# Reading a minibinder interface on YabP

The binder covers a surface of YabP, a sporulation protein from Eubacteriales, that combines a hydrophobic helix face near the N-terminus with strands and loops rich in charged and aromatic residues. Because the structures come from modeling, every effect on binding described here is a prediction too.

Target sequence: MGFLEKLIRKKAPNGATAKRSRAMELHGQAIKYVTERVDENDNVVGRGGSISVRNGELLLFSSDKILLRADIASLDASYLLSGDGVVLTAPNLEEEGKERRYVAYFVYYRK

Starting binder, 88 residues: MKRYRITVERSTASDVEEIGRLLLEGSAQDLKDYAIENDGFDPDRPISVDVEASADGLRGRARIIQIPEDSDKPKQLVVDYRLEEVPQ

The two are predicted to dock like this:
Amino acid sequence: MGFLEKLIRKKAPNGATAKRSRAMELHGQAIKYVTERVDENDNVVGRGGSISVRNGELLLFSSDKILLRADIASLDASYLLSGDGVVLTAPNLEEEGKERRYVAYFVYYRK
Amino acid sequence: MKRYRITVERSTASDVEEIGRLLLEGSAQDLKDYAIENDGFDPDRPISVDVEASADGLRGRARIIQIPEDSDKPKQLVVDYRLEEVPQ
């Protein structure tokens, strides 16, 4: 049974507790680089950094700035199938709620 | 037990039939091996695999991605697919 089958099954209740728990898994995660996903292409928009979670928000910090500040309730965080990163889709509070899709790649040897 | 057929609607991969088969039957490692062997990915650097699927899971976009240390331009294979349940 291939891994695409798993995606059909994963539609669990999407409550605040589940979103908060996933965000807390990411808290403190060191980041190697960040790409921005636009259409079919990803482009590197940051190197280094980390993810922080506080006061109901997730902060993606890279290249000495906050690339994303997201209300956890409005955040979709999906781990890459390879396990070495996460796709973060949210209205960016740093940009008046503009929808952003970033991929944050974990420091390769820290898991 | 359900069975599925995959249709690749669009892809940048060199061998569309094979990458479709691997998406359906293979593992993330099989996709990485495919990219190295067929599409010039570097075996000595990390390769990532991502899938963004529709709510019902029957359509999606798979990506095989490698990011160079010295460039902001990732190397990427894209596969747009759909699944159909097949009759027994």

Each mutant is built on the reference, the best design so far, and compared with it. Edits always refer to the binder.

## Mutant 1

What does L31N+E52L do, given that L31 packs on target F3 and E52 forms salt bridges with target R37 and R101?

Prediction: Affinity is far lower, and no reliable bound structure emerges. Losing either the hydrophobic contact or the charge pairing could be responsible.

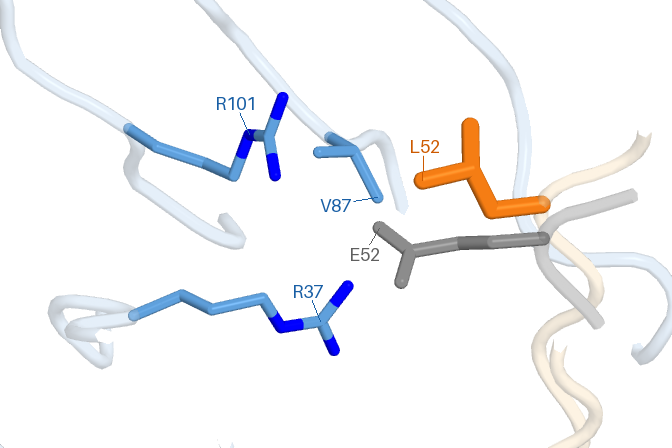
E52L beside target R37, V87 and R101, with the old side chain gray, the new one orange and target residues blue. Only one of the repeated predictions is pictured each time, with dashes for its possible hydrogen bonds; the discussion ignores those that don't recur across predictions.

## Mutant 2

S48 hydrogen-bonds to target D84, while D72 contacts target V44 and forms a salt bridge with target R47. How does S48D+D72E fare?

Prediction: It scores far below the reference, and its placement is uncertain. Repulsion between D48 and target D84 is plausible, though the longer E72 may also fit poorly.

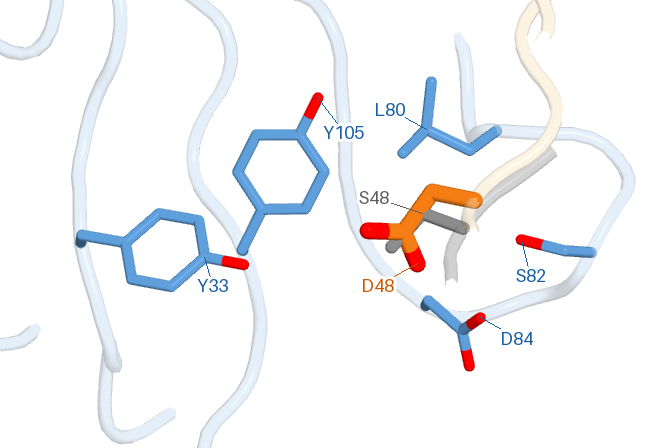
S48D with target Y33, L80, S82, D84 and Y105.

## Mutant 3

R61 grazes target D39 and E40, and Q76 hydrogen-bonds to the target E40 backbone. What follows from R61N+Q76R?

Prediction: Binding is reduced. R76 keeps the hydrogen bond and adds a salt bridge to target D42, but R63 loses its bond to the target D39 backbone. Removing R61's charge beside this acidic loop may offset the gain.

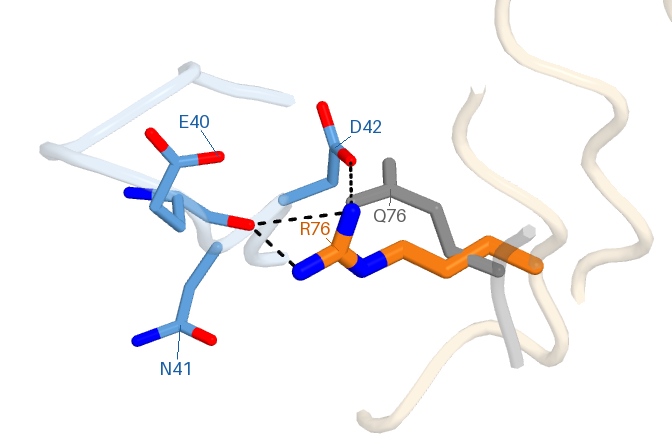
Q76R with target E40, N41 and D42.

## Mutant 4

V51 packs on target L4 and L7, and R61 skims the acidic loop. What about V51T+R61I?

Prediction: Affinity is lower. T51 touches target L7 and L81, while I61 finds no lasting partner. A hydroxyl among leucines may be costly, as may the lost charge.

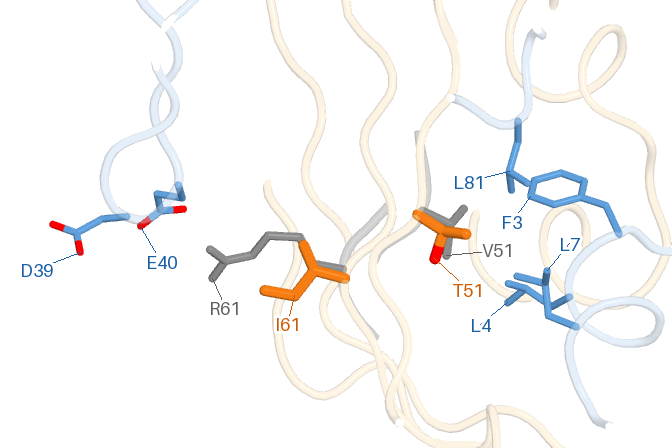
V51T+R61I with target F3, L4, L7, D39, E40 and L81.

## Mutant 5

L31 rests on target F3, and P74 on target D42 and N43. How does L31V+P74H compare?

Prediction: This mutant binds much more weakly. V31 still reaches target F3, and H74 hydrogen-bonds to the target D42 backbone. Valine may destabilize the binder's helix, or the loop may need proline's rigidity.

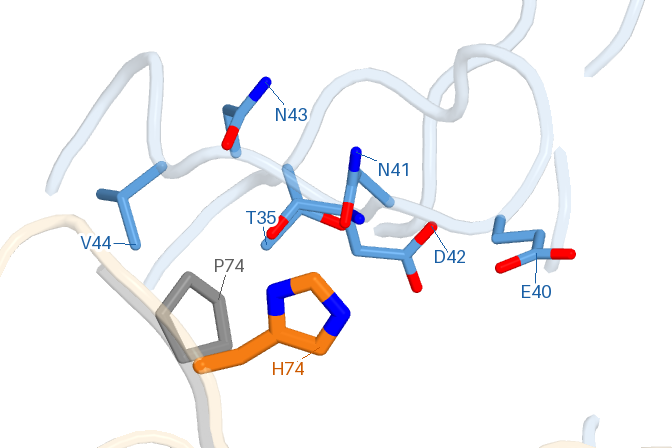
P74H with target T35, E40, N41, D42, N43 and V44.

## Mutant 6

What happens with V51W alone, where valine sits against target L4 and L7?

Prediction: Binding is sharply reduced. W51 lies against target K6 and L81 instead, while L31 loses target F3 and Y81 loses target L4. The large ring probably displaces the target helix.

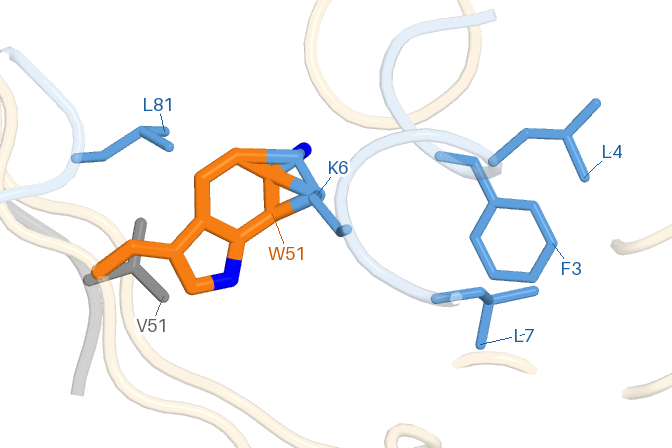
V51W with target F3, L4, K6, L7 and L81.

## Mutant 7

R63 packs on target R37, despite their like charges, and hydrogen-bonds to the target D39 backbone. What is the effect of R63S?

Prediction: Affinity is far lower, with no dependable binding arrangement. Serine is probably too short to supply the packing.

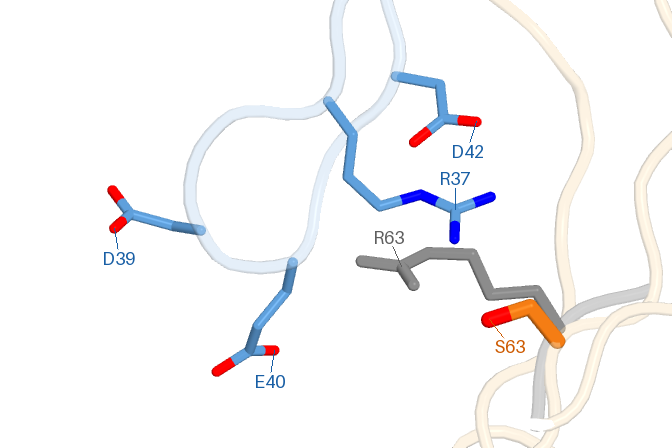
R63S with target R37, D39, E40 and D42.

## Mutant 8

A55 has no steady target partner, and Q76 bonds to the target E40 backbone. Where does A55D+Q76M land?

Prediction: Affinity is higher, and this becomes the reference. M76 trades the hydrogen bond for packing on target D42, while D55 makes no steady contact. That packing may help, but neither edit is tested alone.

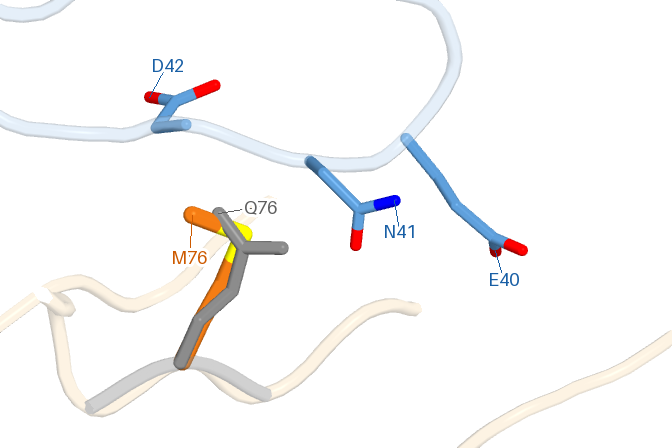
Q76M with target E40, N41 and D42.

## Mutant 9

Q29, in the binder's second helix, makes no lasting target contact. Does Q29E matter?

Prediction: Binding is essentially unchanged, so the reference stays. E29 also lacks a partner, which probably leaves its charge with little effect.

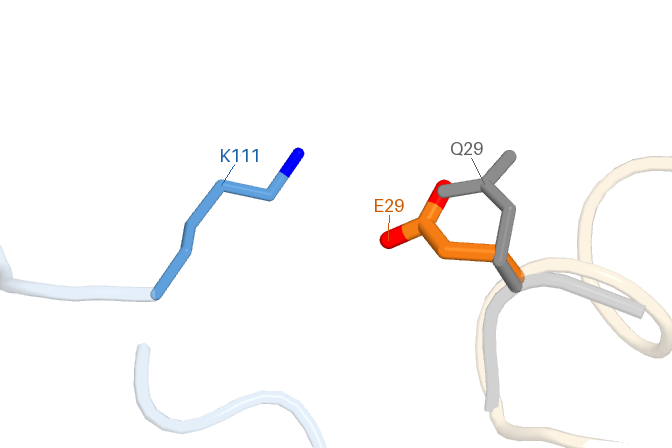
Q29E with target K111.

## Mutant 10

S27, just before that helix, only brushes target F3. What does S27D do?

Prediction: The mutant binds more tightly and becomes the reference. D27 remains peripheral. L83 gains contact with target L4 as L23 and V51 lose it, and these shifts do not explain the improvement.

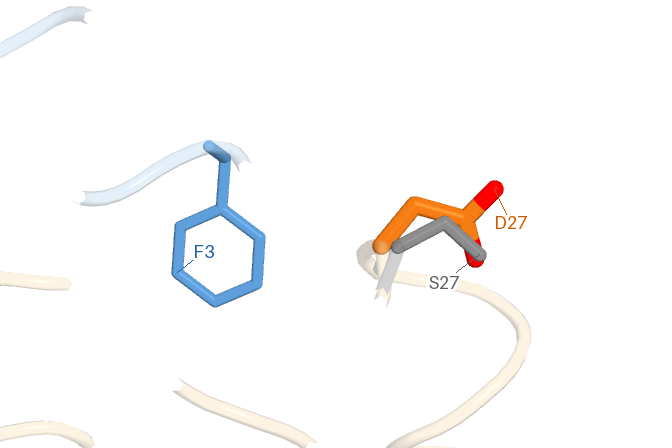
S27D with target F3.

## Mutant 11

S48 bonds to target D84, and L83 packs on target L4 and I8. How does S48N+L83F do?

Prediction: It scores far below the reference. N48 keeps the bond and presses on target L80 and Y105, while F83 loses target I8. Either larger side chain may disturb the fit.

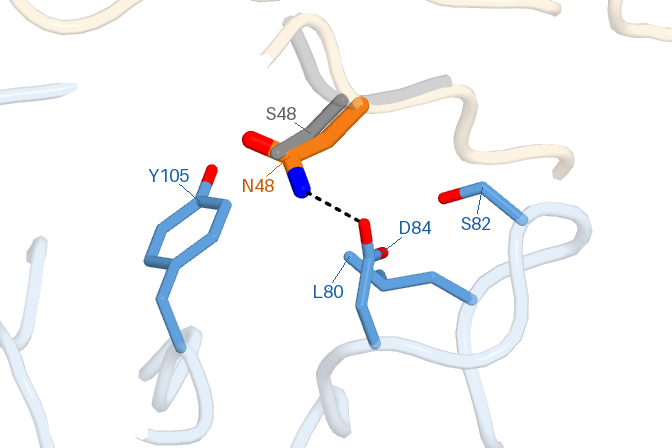
S48N with target L80, S82, D84 and Y105.

## Mutant 12

Y4 lies on target I8, and A28 on target L81. What comes of Y4F+A28P?

Prediction: Affinity is about level, and neither edit is kept. F4 adds contact with target E5, and P28 with target F3. Both retain their earlier packing, which may explain the tolerance.

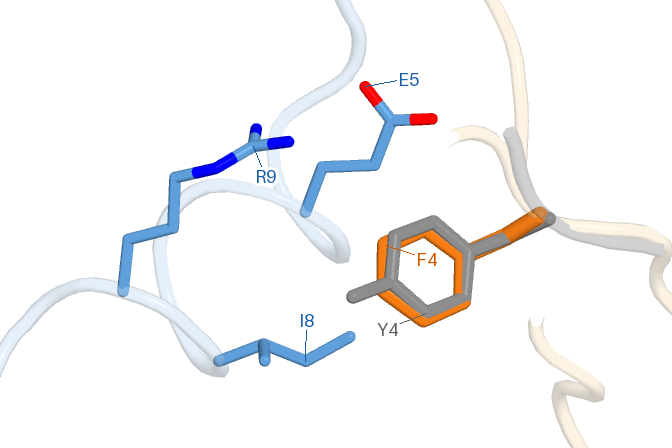
Y4F with target E5, I8 and R9.

## Mutant 13

I19, in the binder's first helix, has no steady target contact. What does I19V change?

Prediction: Binding is much the same, and the reference stands. V19 stays off the interface, and V51 regains target L4 without evident benefit.

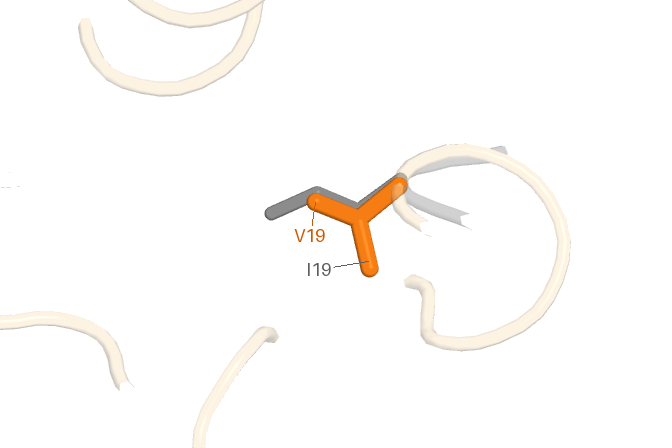
Close-up of I19V.

## Mutant 14

With A28 on target L81 and S48 bonded to target D84, how does A28L+S48N perform?

Prediction: Affinity is much lower. L28 sits on target S82 instead, and N48 keeps its bond while touching target Y105. Sharing S48N with mutant 11 casts suspicion on asparagine, without isolating it.

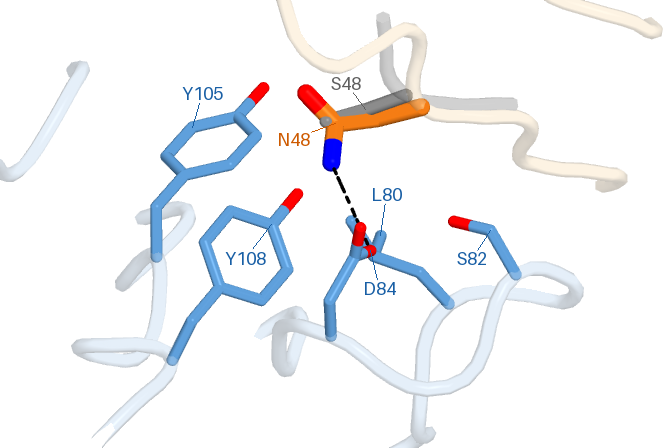
S48N with target L80, S82, D84, Y105 and Y108.

## Mutant 15

D55 grazes target K11, while R63 contacts target R37 and the target D39 backbone. What results from D55V+R63Y?

Prediction: It scores about level with the reference, which is retained. V55 has no steady partner, and Y63 packs on target R37 and E40. Alongside R63S, this suggests that size matters more than charge at position 63.

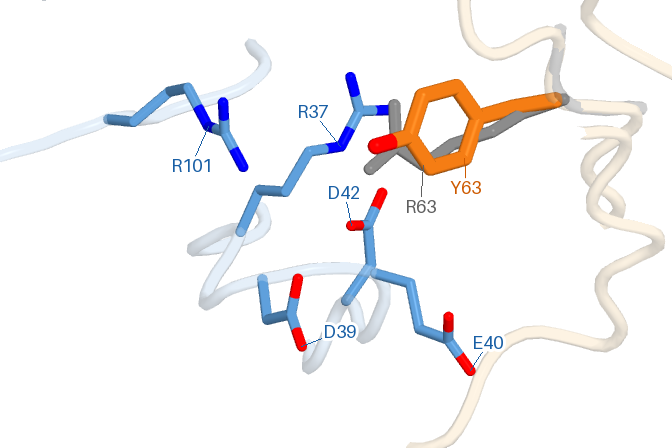
R63Y with target R37, D39, E40, D42 and R101.

## Mutant 16

S48 bonds to target D84, and I67 packs on target Y33 and Y105. What is the outcome of S48Y+I67S?

Prediction: Binding is greatly reduced. Y48 packs on target L80, D84 and Y105 without the hydrogen bond, S67 touches only target Y33, and D72 loses its salt bridge to target R47. Crowding at 48 and lost packing at 67 are both plausible causes.

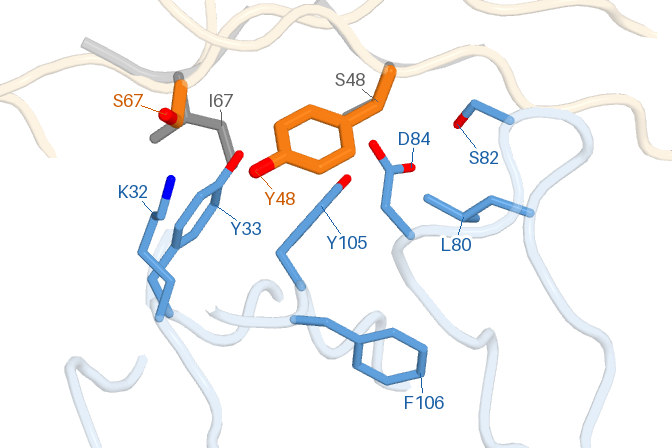
S48Y+I67S with target K32, Y33, L80, S82, D84, Y105 and F106.

## Mutant 17

V16 has no lasting target contact, and P68 is only just within reach of target R47. How does V16A+P68D compare?

Prediction: Binding is improved, making this the reference. Neither residue gains a contact. Alanine may stabilize the binder's helix, or aspartate may feel the charge of target R47 from a distance.

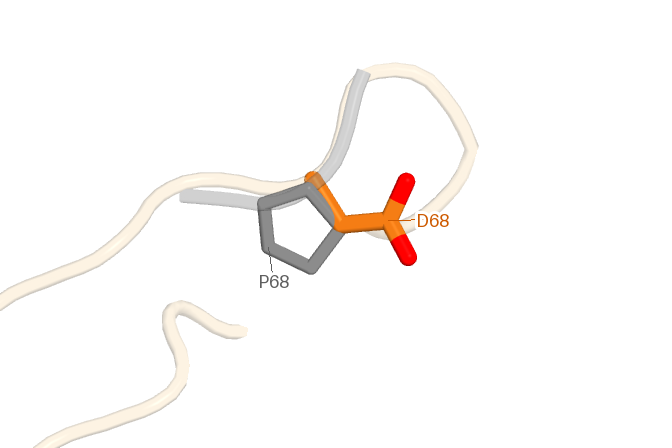
Close-up of P68D.

## Mutant 18

E69 hydrogen-bonds through its backbone to target R47. What does E69Q do?

Prediction: Affinity is effectively unchanged, so the edit is not kept. Q69 makes the same backbone bond, which presumably needs no side-chain charge.

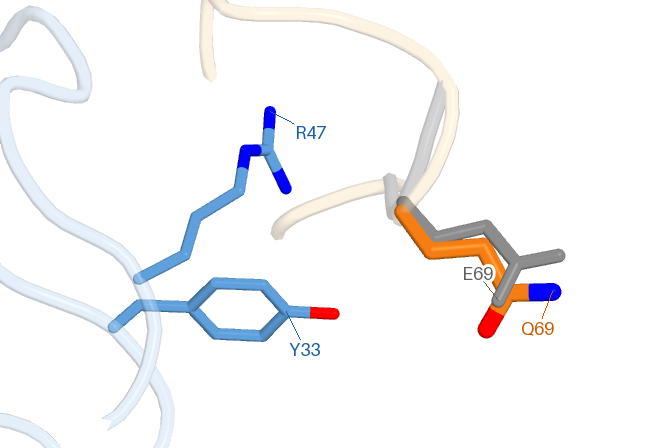
E69Q with target Y33 and R47.

## What this target wants from a binder

The best design is mutant 17, carrying V16A+S27D+A55D+P68D+Q76M. It is predicted to bind far more tightly than the start, with a confidently modeled interface.

Final binder: MKRYRITVERSTASDAEEIGRLLLEGDAQDLKDYAIENDGFDPDRPISVDVEASDDGLRGRARIIQIDEDSDKPKMLVVDYRLEEVPQ

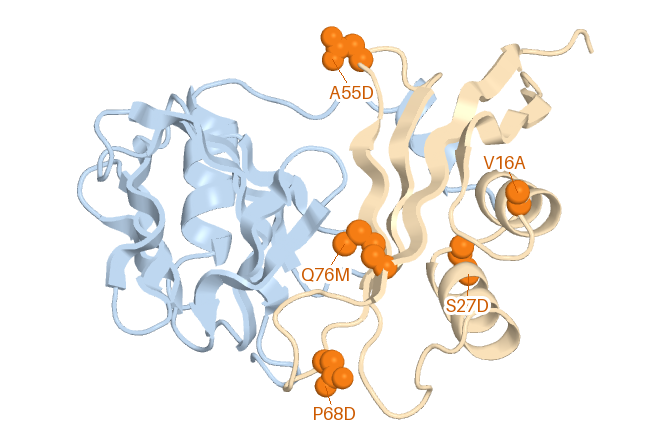
The final complex, with the target pale blue, the binder pale orange and side chains that differ from the start as orange spheres.

The predictions favor hydrophobic cover for target F3, L4, L7 and I8, supplied by binder Y4, L23, L31, V51, L58, Y81 and L83. Position 51 appears to need a compact nonpolar side chain, and tryptophan is best avoided there.

In the binder's second strand, V49 pairs its backbone with target L81 and S82, and acidic D50 and E52 meet target R37, with E52 also reaching target R101. Position 48 seems to suit a small hydrogen-bond donor to target D84. Every replacement of that serine accompanies much lower predicted affinity, though always with a second edit.

The models also favor a large side chain, arginine or tyrosine, at binder position 63 against target R37, and disfavor serine. Binder R10 and R61 meet target E40, I67 packs on target Y33 and Y105, D72 pairs with target R47, and P74 and M76 rest on target D42.

Overall, the predicted gains come from edits at or beyond the rim of the interface. The models favor exploring there while avoiding extra bulk or lost packing at its center.